# Antibody substitutions against a Roseobacteraceae toxin

The target is a toxin from Roseobacteraceae, possibly a single domain of it.

Target sequence: MSRVTFSPAAAADMDAIWDYTVNEWGADQADRYTDDIRDVCISLARGEKRGRIVDVREGYLKHAVGRHLVFFRSTDTGIEVIRILHQSMDVGRHL

Starting antibody Fv, numbered sequentially along each chain: VH: EVQLVESGGGLVKPGGSLKLSCAASGFTFSSSYMSWVRQTPEKRLELVAHIHNDGNTTYYPDTVKGRFTISRDNAKNTLYLQMSSLKSEDTAMYYCTRENKNMGPLDYWGQGTTLTVSS VL: DIVMTQSHKFMSTSVGDRVSITCKASQDIDEVLAWYQQRPGQSPKLLIYSARYRNTGVPDRFTGSGSGTDFTFTISSVQAEDLAVYYCQQGATDLPTFGGGTKLEIK

Folding the sequences together gives this model.
Amino acid sequence: MSRVTFSPAAAADMDAIWDYTVNEWGADQADRYTDDIRDVCISLARGEKRGRIVDVREGYLKHAVGRHLVFFRSTDTGIEVIRILHQSMDVGRHL
Amino acid sequence: EVQLVESGGGLVKPGGSLKLSCAASGFTFSSSYMSWVRQTPEKRLELVAHIHNDGNTTYYPDTVKGRFTISRDNAKNTLYLQMSSLKSEDTAMYYCTRENKNMGPLDYWGQGTTLTVSS
Amino acid sequence: DIVMTQSHKFMSTSVGDRVSITCKASQDIDEVLAWYQQRPGQSPKLLIYSARYRNTGVPDRFTGSGSGTDFTFTISSVQAEDLAVYYCQQGATDLPTFGGGTKLEIK
């Protein structure tokens, strides 16, 4: 079974995205957007989607969803999500 | 409830200048990325200016770079487009658009204002 | 710049037909693609975001699919009010770009 795990930082990233989205665009959009992020993570764990190499960190991969990037690494059973960062953020300072 | 109202369009001679404005209401303007999108008489859509919510990060296609300047006043909920060195190919309907900062699409469009560049 | 290509400028169909409109990106954009509808005399309206999700209030007959460079927008049963131009748009960069549009004519 393909598995998705979230680092503590990635879990906090999801919470922050939810909070910001609900406050600005309402609960329906927050639900839909965070579901989009989870769906991408599941597809990556199953091998249905591929990540691209992250130059700053060997072994890390990235995949876009909306204006965010999911940073992850492969594991024996699926993936570990390391961070979920907005495209405008400095990757080097936050990854 | 979301409203984007463009103004400032008109007839201008080649080489002229014009400033467009967009009054925004019904949402948190300072949290949104904003853009100007033009539609030519041939119905082609082109994003001609994009600005982040901080007002400092901007992007332009090569077709208008150096001639167009996007700016915003978050205290007045107003978006601007300063256009100079206008050419006949700048003739278009200009739309003020809001981007969902997280999801990315242009989820609201104004009714547009028309610029005609003609001698 | 990422070039978005809609290979058909015009498509003719009848009420009740299934129609698909294609869009190709010049480079991989993951699923960061939107579809817009512009009815005559109106501003463009967002229908689909992230390649496959309907915006609020968009009828179920509108669907999207694809990933990477090849994308498809489908109307499962065309209605008379679907007479419009349909545009794809990539949002993978800070300077989004549009396809040339596909005009759907209802006969």

All structures and effects here come from computation, and none has been confirmed by experiment.

## The heavy-chain loops and CDR-L3

K to P at heavy-chain position 101 is predicted to strengthen binding to the target. This CDR-H3 residue keeps its backbone hydrogen bond to target H86, while its packing shifts from H86 to W25. Proline's compact, rigid ring may steady the loop against this aromatic surface. The mutant becomes the baseline.

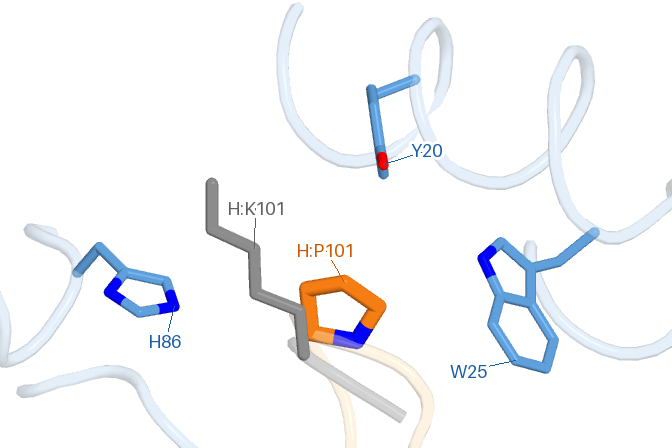
K to P at heavy-chain position 101 near target Y20, W25 and H86, with the old side chain gray, the new one orange and target residues blue. The close-ups each come from a single predicted structure, whose polar contacts are dashed; the description keeps to bonds found in a majority of the models.

For the light-chain mutant with Y to F at position 49, A to N at 92 and T to E at 93, predicted binding strength shrinks. Framework residue 49 gives up marginal contact with target D36. In CDR-L3, N92 grazes target R52 and A64 instead of Q87, and residue 93 loses its slight hold on R67 and Q87. Such faint contacts explain little, and the baseline stays.

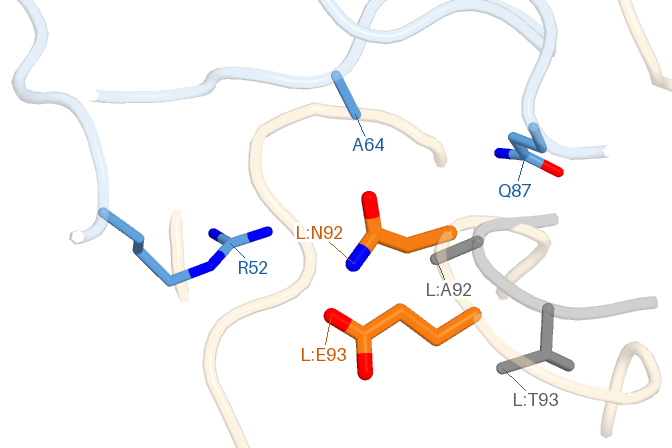
Light-chain A to N at 92 and T to E at 93, with target R52, A64 and Q87.

Assuming the binder acquires S to D at heavy-chain position 31, the complex is expected to be less stable. The CDR-H1 serine hydrogen-bonds to target E24, whereas aspartate loses that bond and sets a negative charge beside the glutamate. Repulsion is the likely cost, and S31 stays.

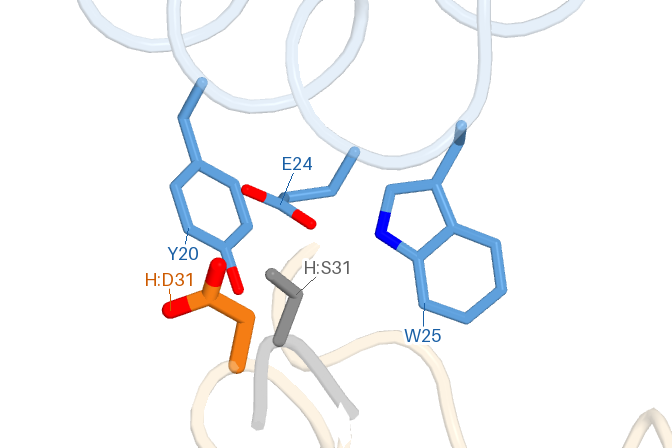
Heavy-chain S to D at 31, with target Y20, E24 and W25.

A to N at light-chain position 92 with T to E at 93 is predicted to weaken binding greatly. Both sites remain at the fringe of the interface, but heavy-chain Y33 stops packing on target R67 and light-chain D30 loses target A64. The harm may be indirect, and the pair is set aside.

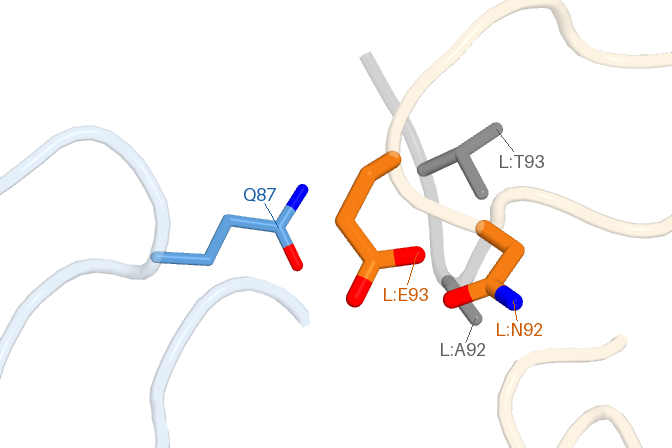
Light-chain A to N at 92 and T to E at 93, with target Q87.

For the mutant with Y to P at heavy-chain position 108 and A to N at light-chain position 92, predicted binding strength grows greatly. Residue 108 has no lasting target contact before or after, and N92 only brushes target G66 and Q87. Elsewhere, heavy-chain T28 replaces S31 as the hydrogen-bond partner of target E24. The loops may have resettled, though neither substitution can be credited alone. Both enter the baseline.

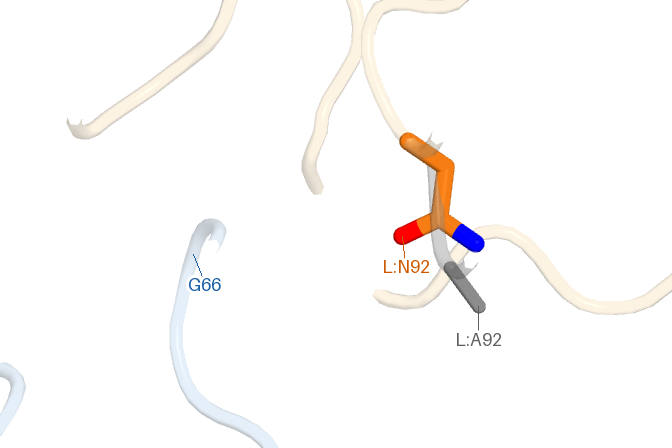
Light-chain A to N at 92, with target G66.

## The CDR-H3 tip and the light-chain loops

Assuming the heavy chain acquires P to E at position 101, N to Q at 102 and M to P at 103, the complex is expected to be far less stable. In the baseline this stretch packs against target Y20, W25, Q29 and Y33 and hydrogen-bonds to T21, Y33, R67 and H86. The mutant has no reliable modelled placement, so individual losses cannot be traced. The baseline stands.

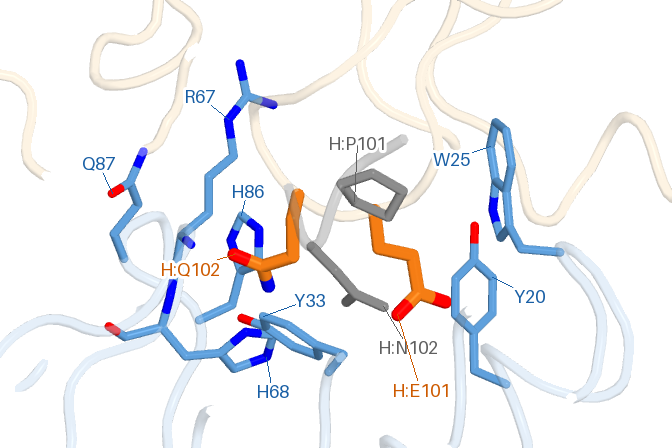
Heavy-chain P to E at 101 and N to Q at 102, overlaid on the earlier pose with target Y20, W25, Y33, R67 and H86.

E to D at heavy-chain position 99, N to A at heavy-chain 102 and R to M at light-chain 54 are together predicted to weaken binding. D99 keeps the salt bridge to target R67, and M54 keeps the backbone bond to target R32. A102, however, loses the hydrogen bonds to target T21 and Y33, a plausible cause. None is kept.

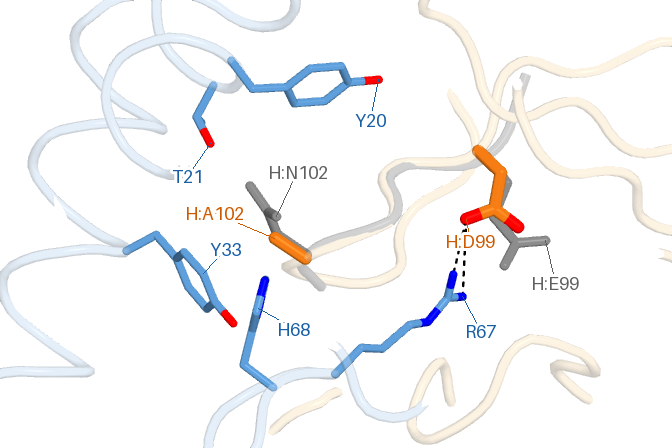
Heavy-chain E to D at 99 and N to A at 102, with target T21, Y33 and R67.

For the mutant with only T to E at light-chain position 93, predicted binding strength stays about the same. The backbone hydrogen bond to target R67 gives way to glancing contact with R67 and Q87, without a salt bridge. The baseline retains threonine.

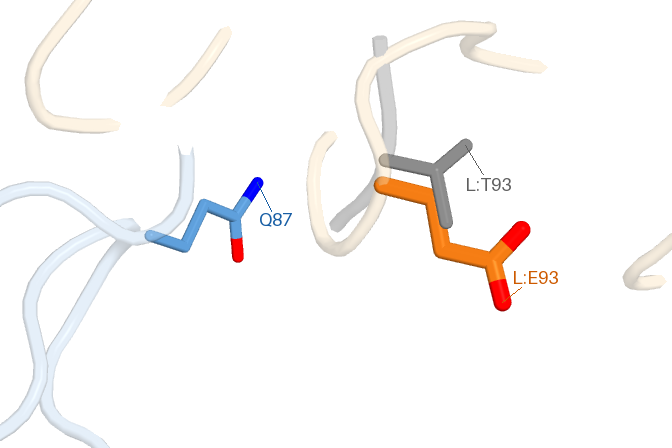
Light-chain T to E at 93, with target Q87.

Assuming the light chain acquires R to E at position 52, N to E at 55 and D to N at 94, the complex is expected to be far less stable. In the baseline, light-chain R52 forms a salt bridge with target D36, D94 forms one with target R67, and N55 skims target Q29. Reversing the first charge and removing the second probably spoils these pairings, although the mutant's position is too uncertain to confirm it. The baseline is unchanged.

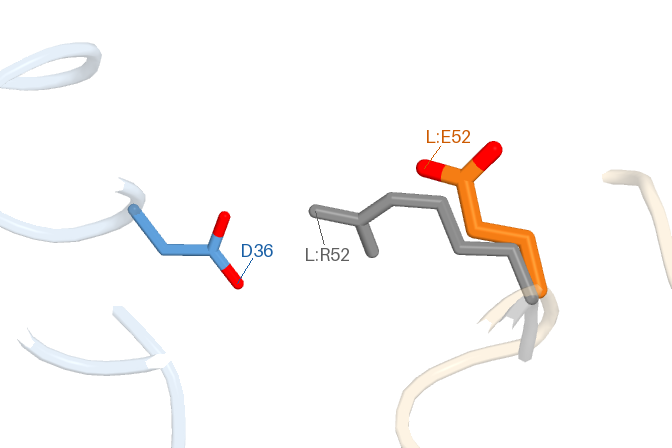
Light-chain R to E at 52, overlaid on the earlier pose with target D36.

P to K at heavy-chain position 101, N to F at 102 and M to Y at 103 are together predicted to weaken binding greatly. F102 packs broadly against target I17, Y20, Y33, H68 and H86, and Y103 adds hydrogen bonds to target D36 and the Y33 backbone. Yet residue 102 loses its bonds to target T21 and Y33, and residue 101 leaves W25. Added bulk apparently cannot replace the earlier fit, and the mutant is dropped.

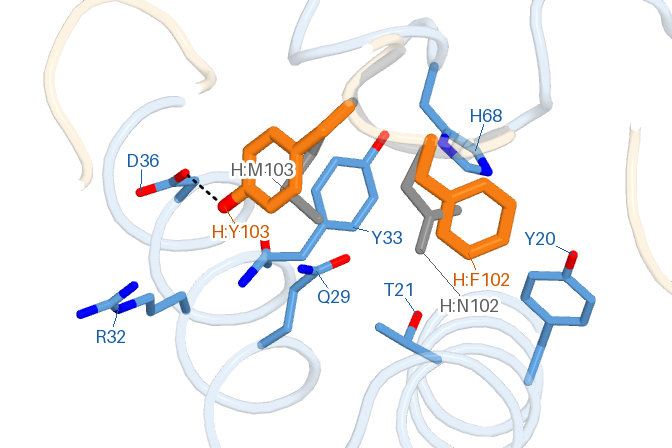
Heavy-chain N to F at 102 and M to Y at 103, with target Y20, T21, Y33, D36 and H68.

For the mutant with M to T at heavy-chain position 103, V to L at light-chain 32 and T to E at light-chain 93, predicted binding strength grows. The shorter T103 keeps target Y33 but releases Q29, and L32 rests on target G66 as valine did. E93 exchanges a backbone bond to target R67 for packing on R67 and Q87. Since E93 alone makes little difference, the gain probably needs at least one of the others. All three join the baseline.

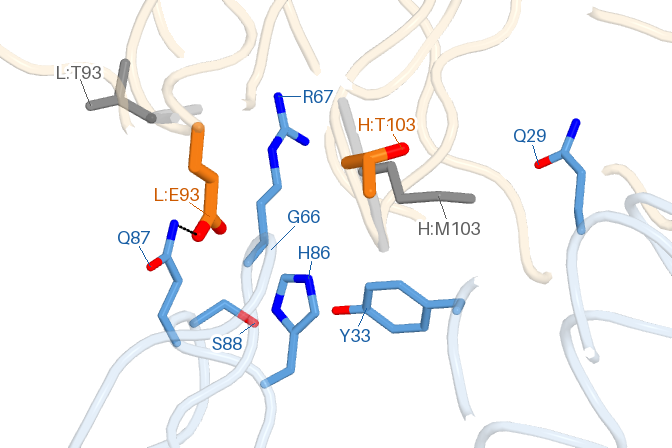
Heavy-chain M to T at 103 and light-chain T to E at 93, with target Q29, Y33, R67 and Q87.

Assuming the binder acquires P to H at heavy-chain position 101, the complex is expected to be less stable. Histidine keeps proline's contacts and adds a backbone bond to target Y20 and packing on H86, while heavy-chain T28 loses its backbone bond to target E24. As with lysine, the loop may miss proline's rigidity. P101 stays.

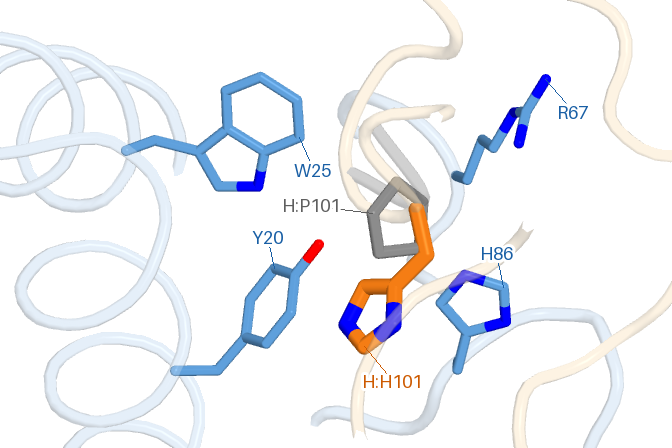
Heavy-chain P to H at 101, with target Y20, W25, R67 and H86.

## Contacts with the target's helices and strands

R to L at heavy-chain position 98 with Y to S at light-chain position 53 is predicted to weaken binding greatly. L98 still packs on target W25 but cannot hydrogen-bond to the E24 backbone as arginine does. Light-chain Y53 lies against target R32 and D36 and hydrogen-bonds to D36, whereas the small serine scarcely reaches R32. The light-chain R52 salt bridge also disappears. Either side could account for the decline, and neither substitution is kept.

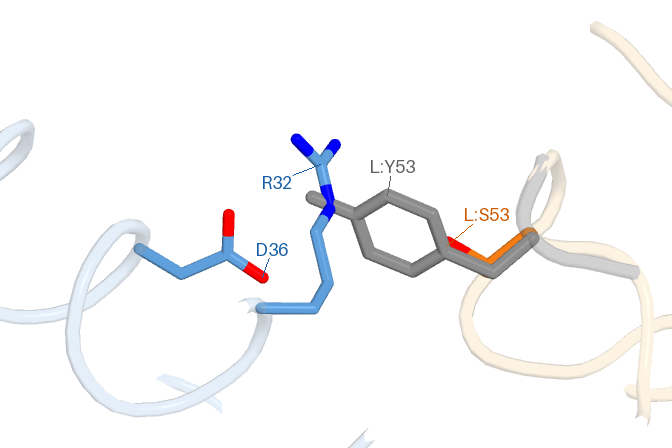
Light-chain Y to S at 53, with target R32 and D36.

For the mutant with S to K at heavy-chain position 31, N to D at heavy-chain 102 and L to F at light-chain 32, predicted binding strength shrinks sharply. K31 gains a backbone bond to target Y20, and F32 extends its packing from target G66 to V65. D102 holds target T21 but loses the backbone bond to Y33, while light-chain R52 and Y53 both release target D36. These losses seem to outweigh the gains, and the baseline stands.

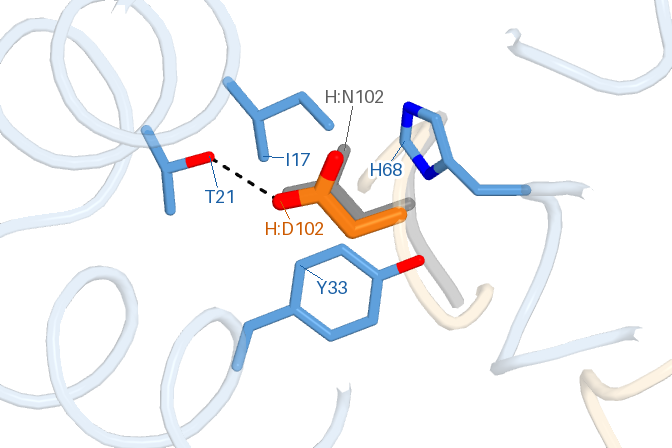
Heavy-chain N to D at 102, with target I17, T21, Y33 and H68.

Assuming the binder acquires N to I at heavy-chain position 102 and E to V at light-chain position 93, the complex is expected to be far less stable. I102 preserves the backbone bonds and adds packing on target Y20, but its nonpolar side chain cannot hydrogen-bond to T21. V93 keeps target Q87 and loses R67, and the grip on target E24 loosens. Lost polar contacts are a plausible cause, and the pair is discarded.

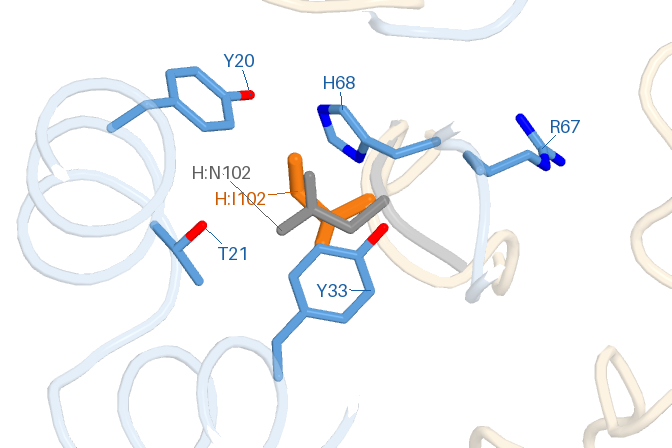
Heavy-chain N to I at 102, with target Y20, T21, Y33, R67 and H68.

Y to R at heavy-chain position 33 with Y to F at light-chain position 49 is predicted to weaken binding greatly. In the baseline, heavy-chain Y33 packs on target H86, and light-chain Y49 packs on target Q29 and hydrogen-bonds to R32. Arginine may be repelled by nearby target R67, and phenylalanine lacks the hydroxyl. No dependable arrangement emerges for the mutant, so both explanations remain tentative. The tyrosines stay.

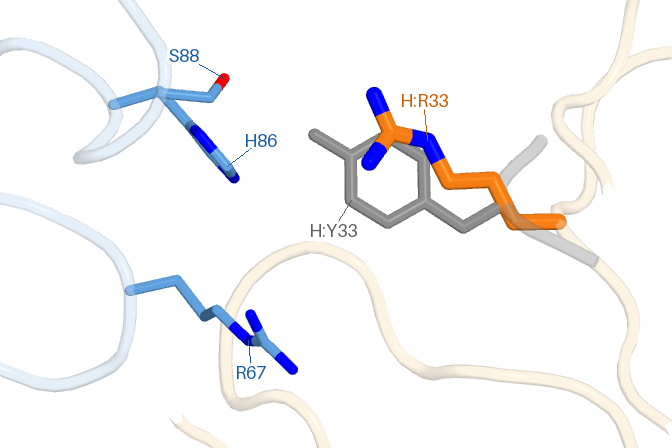
Heavy-chain Y to R at 33, with target R67, H86 and S88.

## The whole interface

The best design carries heavy-chain P101, T103 and P108 with light-chain L32, N92 and E93. Its interface is modelled with confidence, and its predicted binding is far stronger than at the start.

Final sequence: VH: EVQLVESGGGLVKPGGSLKLSCAASGFTFSSSYMSWVRQTPEKRLELVAHIHNDGNTTYYPDTVKGRFTISRDNAKNTLYLQMSSLKSEDTAMYYCTRENPNTGPLDPWGQGTTLTVSS VL: DIVMTQSHKFMSTSVGDRVSITCKASQDIDELLAWYQQRPGQSPKLLIYSARYRNTGVPDRFTGSGSGTDFTFTISSVQAEDLAVYYCQQGNEDLPTFGGGTKLEIK

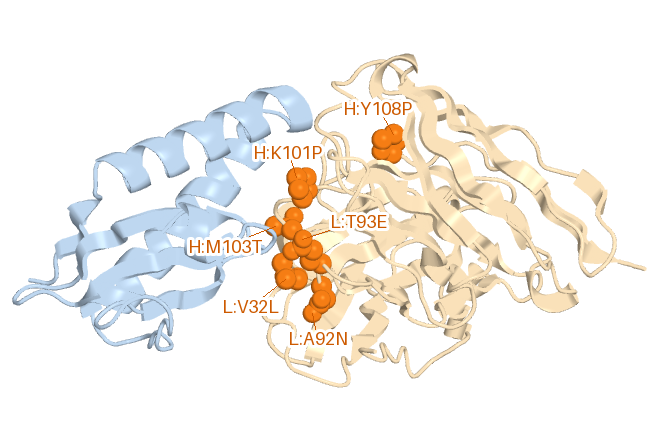
The final complex, with the target pale blue, the binder pale orange and side chains that differ from the start as orange spheres.

The predictions favor a compact CDR-H3 tip against target Y20, T21, Y33 and H86. Proline outperforms lysine and histidine at heavy-chain 101, and threonine fits at 103. At 102, asparagine combines a side-chain bond to target T21 with backbone bonds to Y33 and R67. Every mutant replacing it fares worse, though each also carries other substitutions.

Around this tip, the predictions favor complementary charges and polar partners. Heavy-chain E99 pairs with target R67, heavy-chain T28 and R98 hydrogen-bond to target E24, and light-chain R52 pairs with target D36. Tyrosines at light-chain 49 and 53 cover target Q29, R32 and D36, while heavy-chain Y33 meets target H86. Light-chain N92 and E93 depend on context, being unfavorable together on an earlier baseline yet present in the best design.

The computed results argue against an acid at heavy-chain 31 beside target E24 and, less directly, against breaking salt bridges or trading the tip's hydrogen bonds for hydrophobic bulk.